Target, 4a-hydroxytetrahydrobiopterin dehydratase from Candidatus Adlerbacteria: MSRMGLFYIGWTTDIGGQKICRIFEFNNFVEAVRFVNEIATITEEAWHHPDVHIFYNKVVLDLTTHDVSGVSEKDYILAGKIDEISK

Starting design, a 70-residue minibinder: MKLSKKQKRNDRKLFRASRRIQKKMKKLGASPYQVFYEYVDLGKGMIVEIEATPQTPYDEKELEEEEEEQ

This is the structural model for those sequences.
């Protein structure tokens, strides 16, 4: 469960189980940018790059493993790290 | 907030991209439903898409309040 957002949904599987997606909501754009910058730091440690979309105060993250055409354990590990910084 | 040298650079890139979107929306007098976006390369292949419309999160009043917090 998200501890930061009022949007209940944690990481959800998208169409056909090809990716997991989560929306994080913040008070303003400044906080959204800070969050994305922290994610960038995490990706230096991980092999994966999330697809990152910023809509003002919302950040949409999509995680997938392209070489297996779906979601792998690497995606779940990255999702867990992202959840930790979002607390 | 303590930012590393790289994080400070990424921060500048993301805020500058946001300002480019805001300027485009003001300059063009765009339809309230027209989507504007910028892509920001944070390095190592990580690309961030920033998008907005003139009508919703980036109206000038809301954005001014957030910039004042800076």
């Amino acid at each position: 469960m998200s501890r930061m957002g009022l949007f209940y949904i944690g990481w959800t599987t998208d169409i056909g189980g090809q990716k997991i997606c989560r929306i994080f909501e913040f008070n303003n754009f400044v906080e959204a940018v800070r969050f994305v910058n922290e994610i960038a730091t995490i990706t230096e440690e991980a092999w994966h790059h999330p697809d990152v979309h910023i809509f003002y105060n919302k950040v949409v993250l999509d995680l997938t493993t392209h070489d297996v055409s779906g979601v792998s354990e690497k995606d779940y590990i990255l999702a867990g790290k992202i959840d930790e910084i979002s607390k | 907030m303590k930012l590393s040298k790289k994080q400070k650079r990424n921060d500048r890139k993301l805020f500058r991209a946001s300002r480019r979107i805001q300027k485009k929306m003001k300059k063009l007098g765009a339809s309230p439903y027209q989507v504007f976006y910028e892509y920001v390369d944070l390095g190592k292949g990580m690309i961030v898409e920033i998008e907005a419309t003139p009508q919703t999160p980036y109206d000038e009043k809301e954005l001014e309040e957030e910039e004042e917090e800076q």

The site comprised a helical face of the target, running from F29 to E44, the neighboring strand from V52 to F55, and loop residues N28, H49 and Y56. All structures and binding changes described here were computed by a model, and none was measured.

At the start, the binder's first helix lay against the helical face. Its K6, Q7 and N10 made polar contacts with target E44, T41 and N37, while L14, F15 and S18 covered the hydrophobic patch of target F29, V30 and V33. The binder's second strand paired with the target strand through the backbones of E49 and E51, and binder M46 rested on target I39 and A40. This design was the first lead.

The binder mutations E49L+E51F+E69S were predicted to weaken binding greatly. No reliable pose emerged. Binder E49 had hydrogen-bonded to target H53, and E51 had lain against F55. Leucine and phenylalanine can still pair through their backbones, but leucine cannot keep a side-chain hydrogen bond, which may have contributed. Binder E69 had made no regular contact.

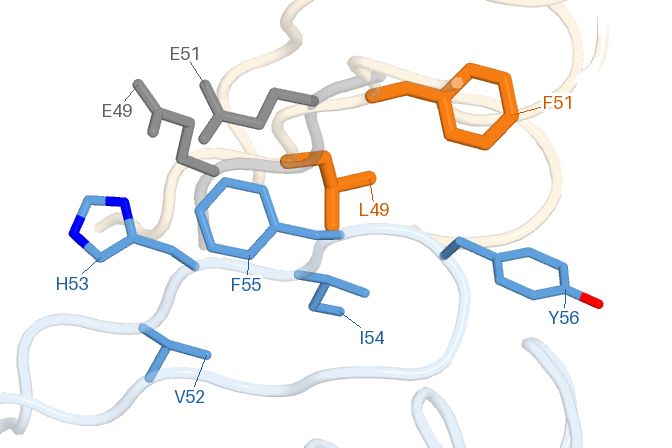
E49L+E51F overlaid on the earlier pose by target V52 to Y56, with old side chains gray, new ones orange and target residues blue. In every panel, a dashed line is a polar contact in that particular model; only those that persist from model to model count as bonds in the text.

The N10S+G45A+E51L variant was predicted to bind far less strongly than the current lead, and the model could not place it with confidence. Serine may have been too short to replace binder N10's hydrogen bond to target N37. Alanine could also have strained the loop at G45, beside target H49, and leucine removed a charge from the pairing strand.

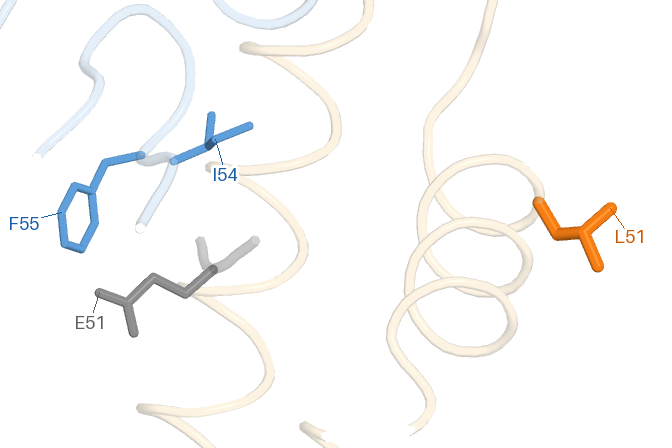
E51L overlaid on the earlier pose by target I54 and F55.

Following F15W+L42P+E49M, the modelled complex was much less stable, with no dependable pose. Binder F15 had fitted against target F29, V30 and V33, where tryptophan may have been too large. Proline at 42 removed a backbone hydrogen-bond donor from the binder's first strand, and methionine at 49 gave up the polar group that had met target H53.

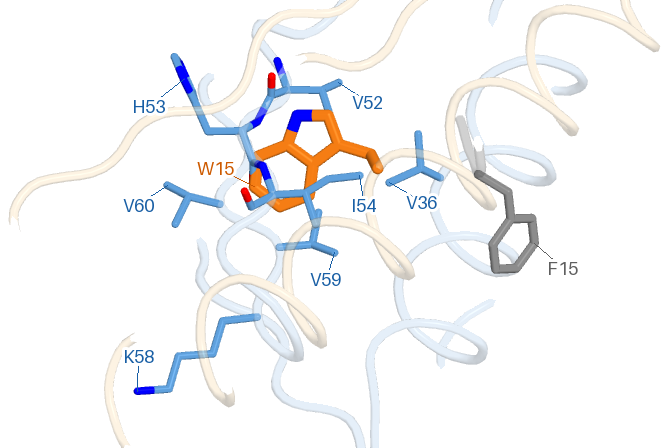
F15W overlaid on the earlier pose, with target residues including V36, V52 and I54.

The S18D+L63I+E66A mutations strengthened predicted binding, and this variant became the current lead. Binder L63 and E66 had made no lasting contact, but I63 now lay against target F29 and A66 against V30, bringing the second helix into the interface. Replacing a charged side chain with a small nonpolar one plausibly suited that hydrophobic patch. Binder D18 met F29 as serine had. Elsewhere, binder L3 reached target R34, D11 formed a salt bridge with it, and M46 reached target H49. No mutation could be credited alone.

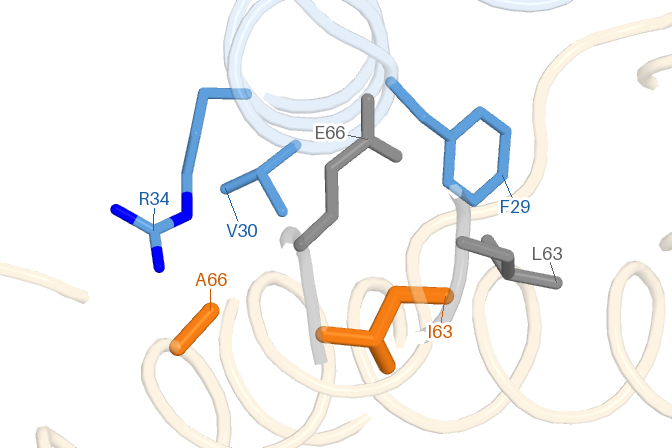
E66A and L63I by target F29, V30 and R34, with the old binder overlaid on the new pose.

The D11E+K44N+A66E variant was expected to bind less strongly than the current lead. Binder D11 had engaged target R34 and N37, whereas the longer glutamate lay against V33. Restoring glutamate at 66 removed the contact with target V30, and binder I63 left F29, consistent with the second helix needing a nonpolar face. Binder position 44 stayed peripheral.

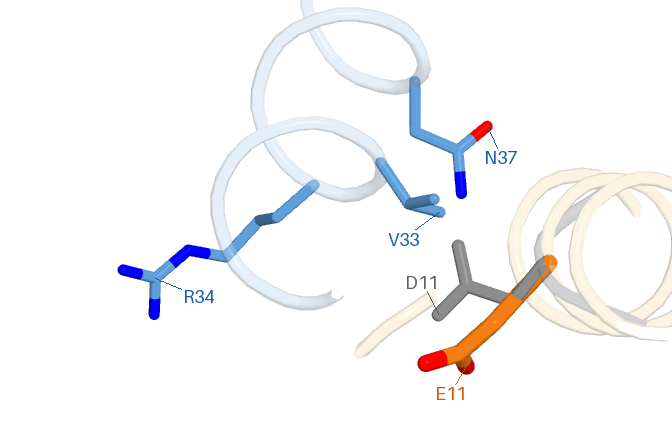
D11E by target V33, R34 and N37.

After E62D+I63L+E69Q, the computed complex was less stable. The shorter binder D62 only grazed target N28, and L63 lost F29, suggesting that side-chain shape mattered there as well as hydrophobicity. Binder Q69 gained a hydrogen bond to target R34, but L3 and D11 lost their contacts with that arginine.

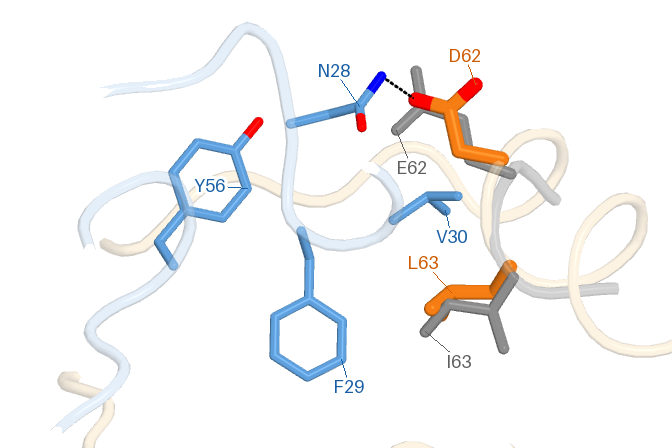
E62D and I63L by target N28, F29, V30 and Y56.

The L42Q+I47P+Q70R mutations sharply weakened predicted binding and left the pose unresolved. None of these binder residues had done more than brush the target. However, position 47 lay in the pairing strand, where proline could distort the backbone, and glutamine at 42 may have disturbed the binder's own packing.

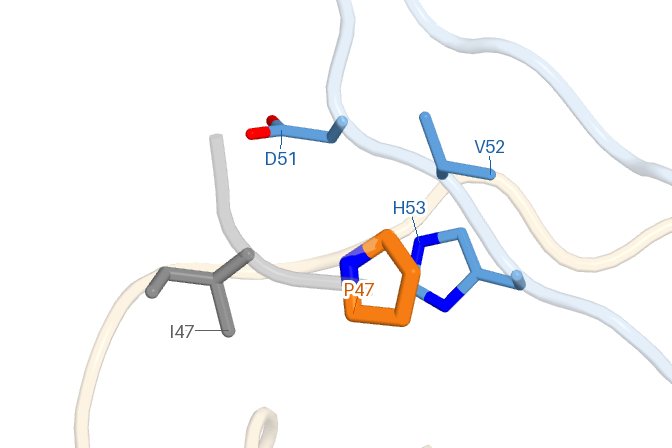
I47P overlaid on the earlier pose by target D51, V52 and H53.

The R19F+Q22K+E67L variant was predicted to bind more strongly than the current lead and replaced it, carrying S18D+L63I+E66A forward. None of the newly mutated positions held a contact with the target, before or after. Instead, binder D59 now lay against target Y56 and hydrogen-bonded to it and to the backbone of F29, while binder L3 and E62 left target R34 and N28. The mutations may have repositioned the binder's loop, but their own contacts did not explain the gain.

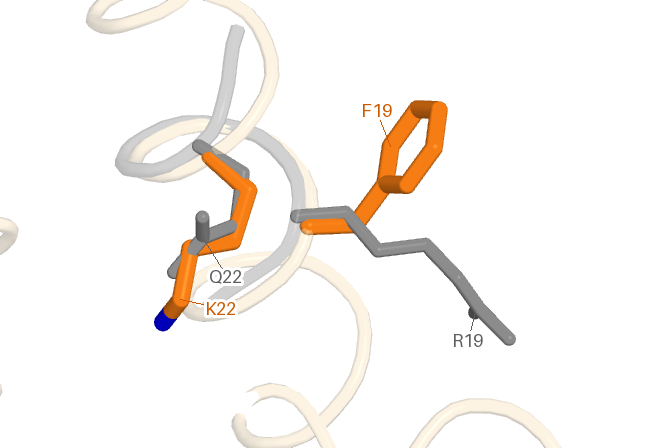
R19F and Q22K, with no target residue near enough to be drawn.

Following D18F+M46F+D59N, the predicted complex was far less stable and had no trustworthy pose. Binder M46 had fitted among target I39, A40 and H49, where a rigid ring might not be accommodated as a flexible methionine was. The variant also added bulk beside target F29 at position 18 and removed the charge from D59, so the cause was ambiguous.

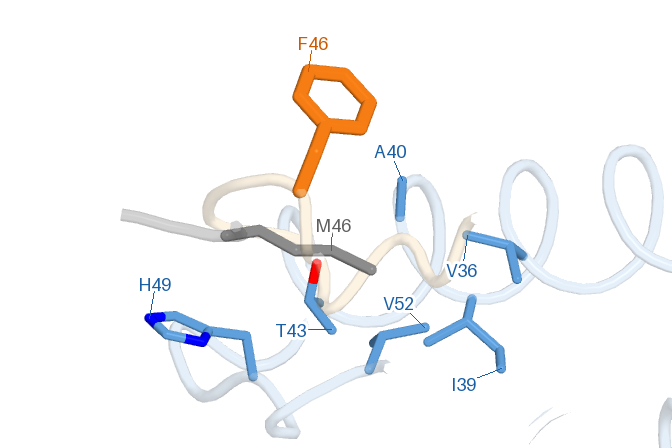
M46F overlaid on the earlier pose, with target residues including I39, A40 and H49.

The E49R+P57Y+E62I mutations greatly weakened modelled binding. Binder R49 kept the backbone pairing but lost the hydrogen bond to target H53. Tyrosine at 57 gave up proline's contact with target Y56, and binder D59 lost its hold on F29 and Y56, although E60 moved against Y56. Proline's rigidity may have been positioning this loop. Binder I62 made no persistent contact.

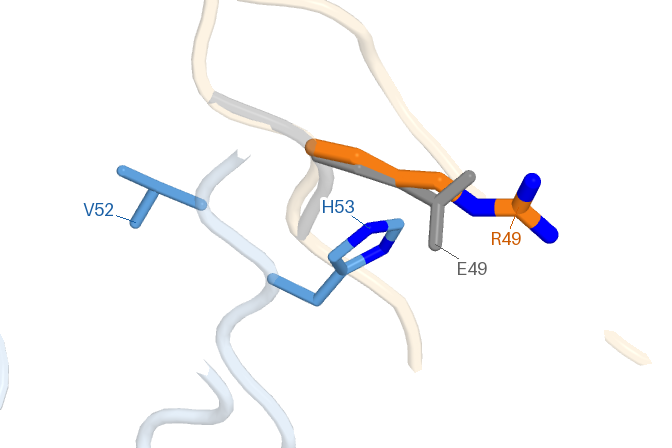
E49R by target V52 and H53.

The D11E+P57D+A66E variant was predicted to bind much less strongly than the current lead. Binder E11 exchanged a hydrogen bond to target N37 for contact with V33 and a salt bridge to R34. Meanwhile, binder D57 left target Y56, E66 left V30, and D59 again disengaged, with Y58 meeting Y56 instead. The new salt bridge apparently could not offset these losses.

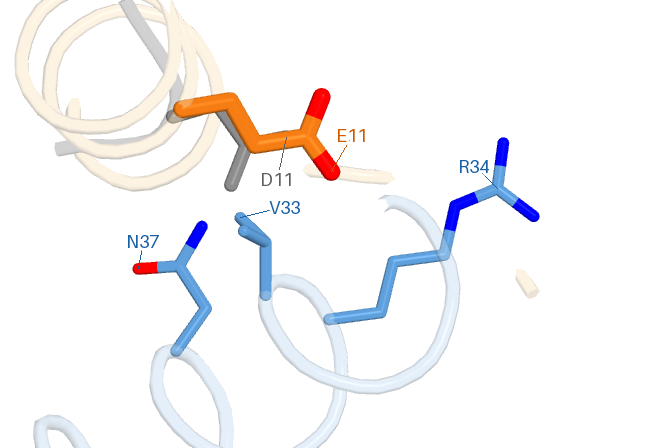
D11E by target V33, R34 and N37.

With M46F+Q55N+K61S, the modelled complex was far less stable, and no convincing pose was found. Binder Q55 and K61 had not been interface residues. Suspicion therefore fell again on phenylalanine crowding target I39, A40 and H49, although M46F was never tested alone.

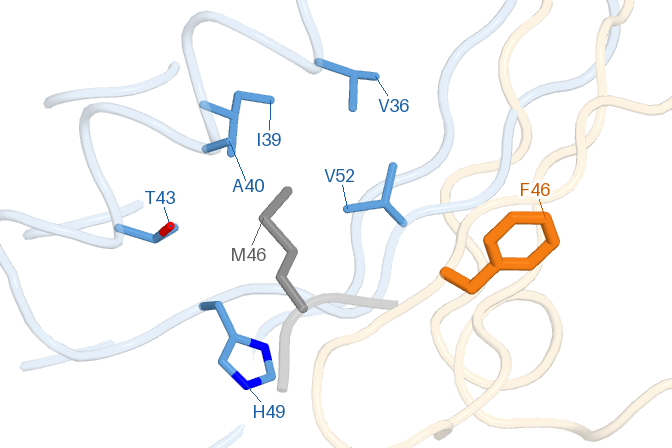
M46F overlaid on the earlier pose, with target residues including I39, A40, T43 and H49.

The D18L+M46E+E69S mutations were computed to weaken binding substantially. Binder L18 still met target F29, and S69 remained out of contact. Glutamate at 46 kept target A40 and H49 but lost I39, as might be expected of a charge in a largely nonpolar niche. Binder D59 also lost its hydrogen bonds, and gains elsewhere, including a salt bridge from binder K44 to target E44, did not compensate.

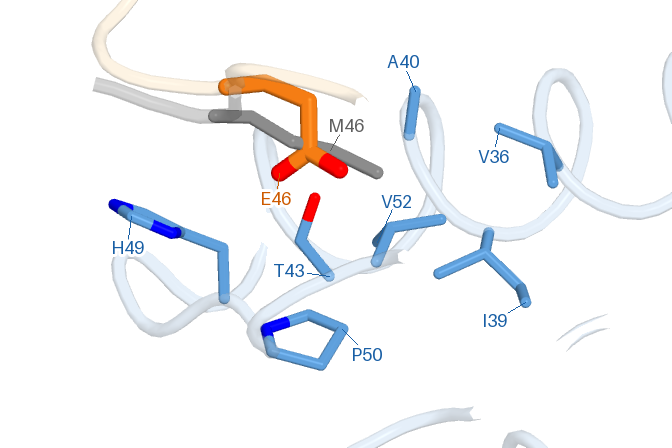
M46E by target residues including I39, A40 and H49.

The N10E+D11N+I63M variant was expected to bind far less strongly than the current lead. Binder E10 lost the hydrogen bond to target N37, suggesting that asparagine's length and amide suited that partner. Binder N11 kept its own bond to N37 and added contact with V33, and M63 still met F29. Binder D59 let go once more, for reasons these local changes did not reveal.

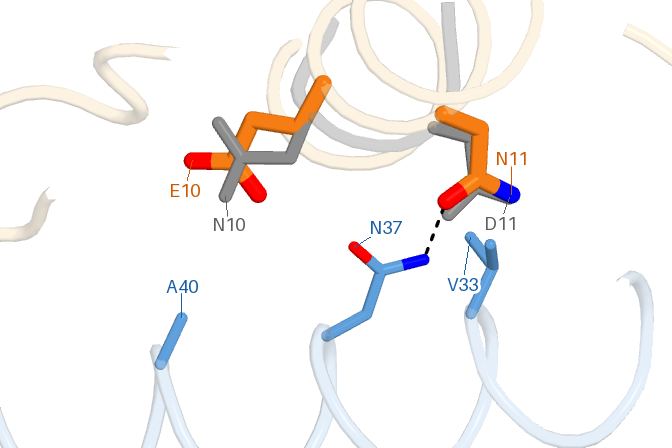
D11N and N10E by target V33, N37 and A40.

Following D11E+I47T+D59N, the predicted complex was less stable. Binder N59 lay against target F29 but lacked aspartate's hydrogen bonds to that residue's backbone and to Y56, plausibly because an amide is a weaker acceptor than a carboxylate. Binder E11 again traded target N37 for R34, while T47, like isoleucine, only skimmed V52.

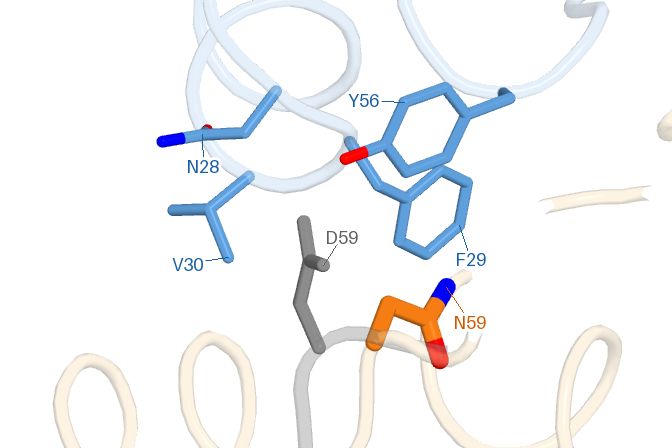
D59N by target N28, F29, V30 and Y56.

The Q7R+N10P+L14Y mutations severely weakened predicted binding, and the model settled on no pose. Binder Q7 and N10 had supplied hydrogen bonds to target N37, Q7 had also bonded to T41, and L14 had covered V33. Proline probably disrupted the first helix, while arginine and tyrosine may have been too bulky for their sites.

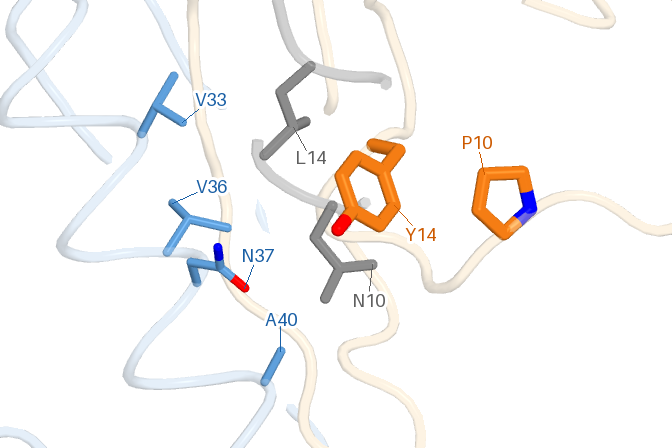
L14Y and N10P overlaid on the earlier pose by target V33, V36, N37 and A40.

The best design overall combined S18D+L63I+E66A with R19F+Q22K+E67L. It had a confidently modelled interface and was predicted to bind far more strongly than the starting design.

Final sequence: MKLSKKQKRNDRKLFRADFRIKKKMKKLGASPYQVFYEYVDLGKGMIVEIEATPQTPYDEKEIEEALEEQ

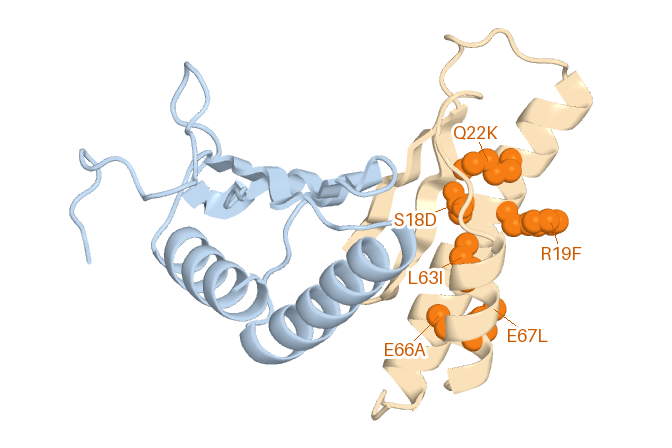
The final complex, with the target pale blue, the binder pale orange and side chains changed from the start as orange spheres.

Because mutations came in groups, preferences at single positions remained inferences. The predictions favored covering target F29, V30 and V33 with nonpolar binder side chains: L14 and F15 from the first helix, and I63 and a small A66 from the second. Target N37, T41 and E44 were best served by the polar set of binder K6, Q7, N10 and D11. Along the target strand, the predictions favored intact backbone pairing through binder E49 and E51, with E49 bonding to H53, V48 and I50 packing against I54, and a flexible, nonpolar M46 against I39, A40 and H49. Near target Y56, they favored binder P57 and a hydrogen-bond-accepting D59.

The predictions argued against proline within the binder's first helix or strands, an aromatic ring or a charge at 46, glutamate at 66, and giving up established contacts for a new salt bridge.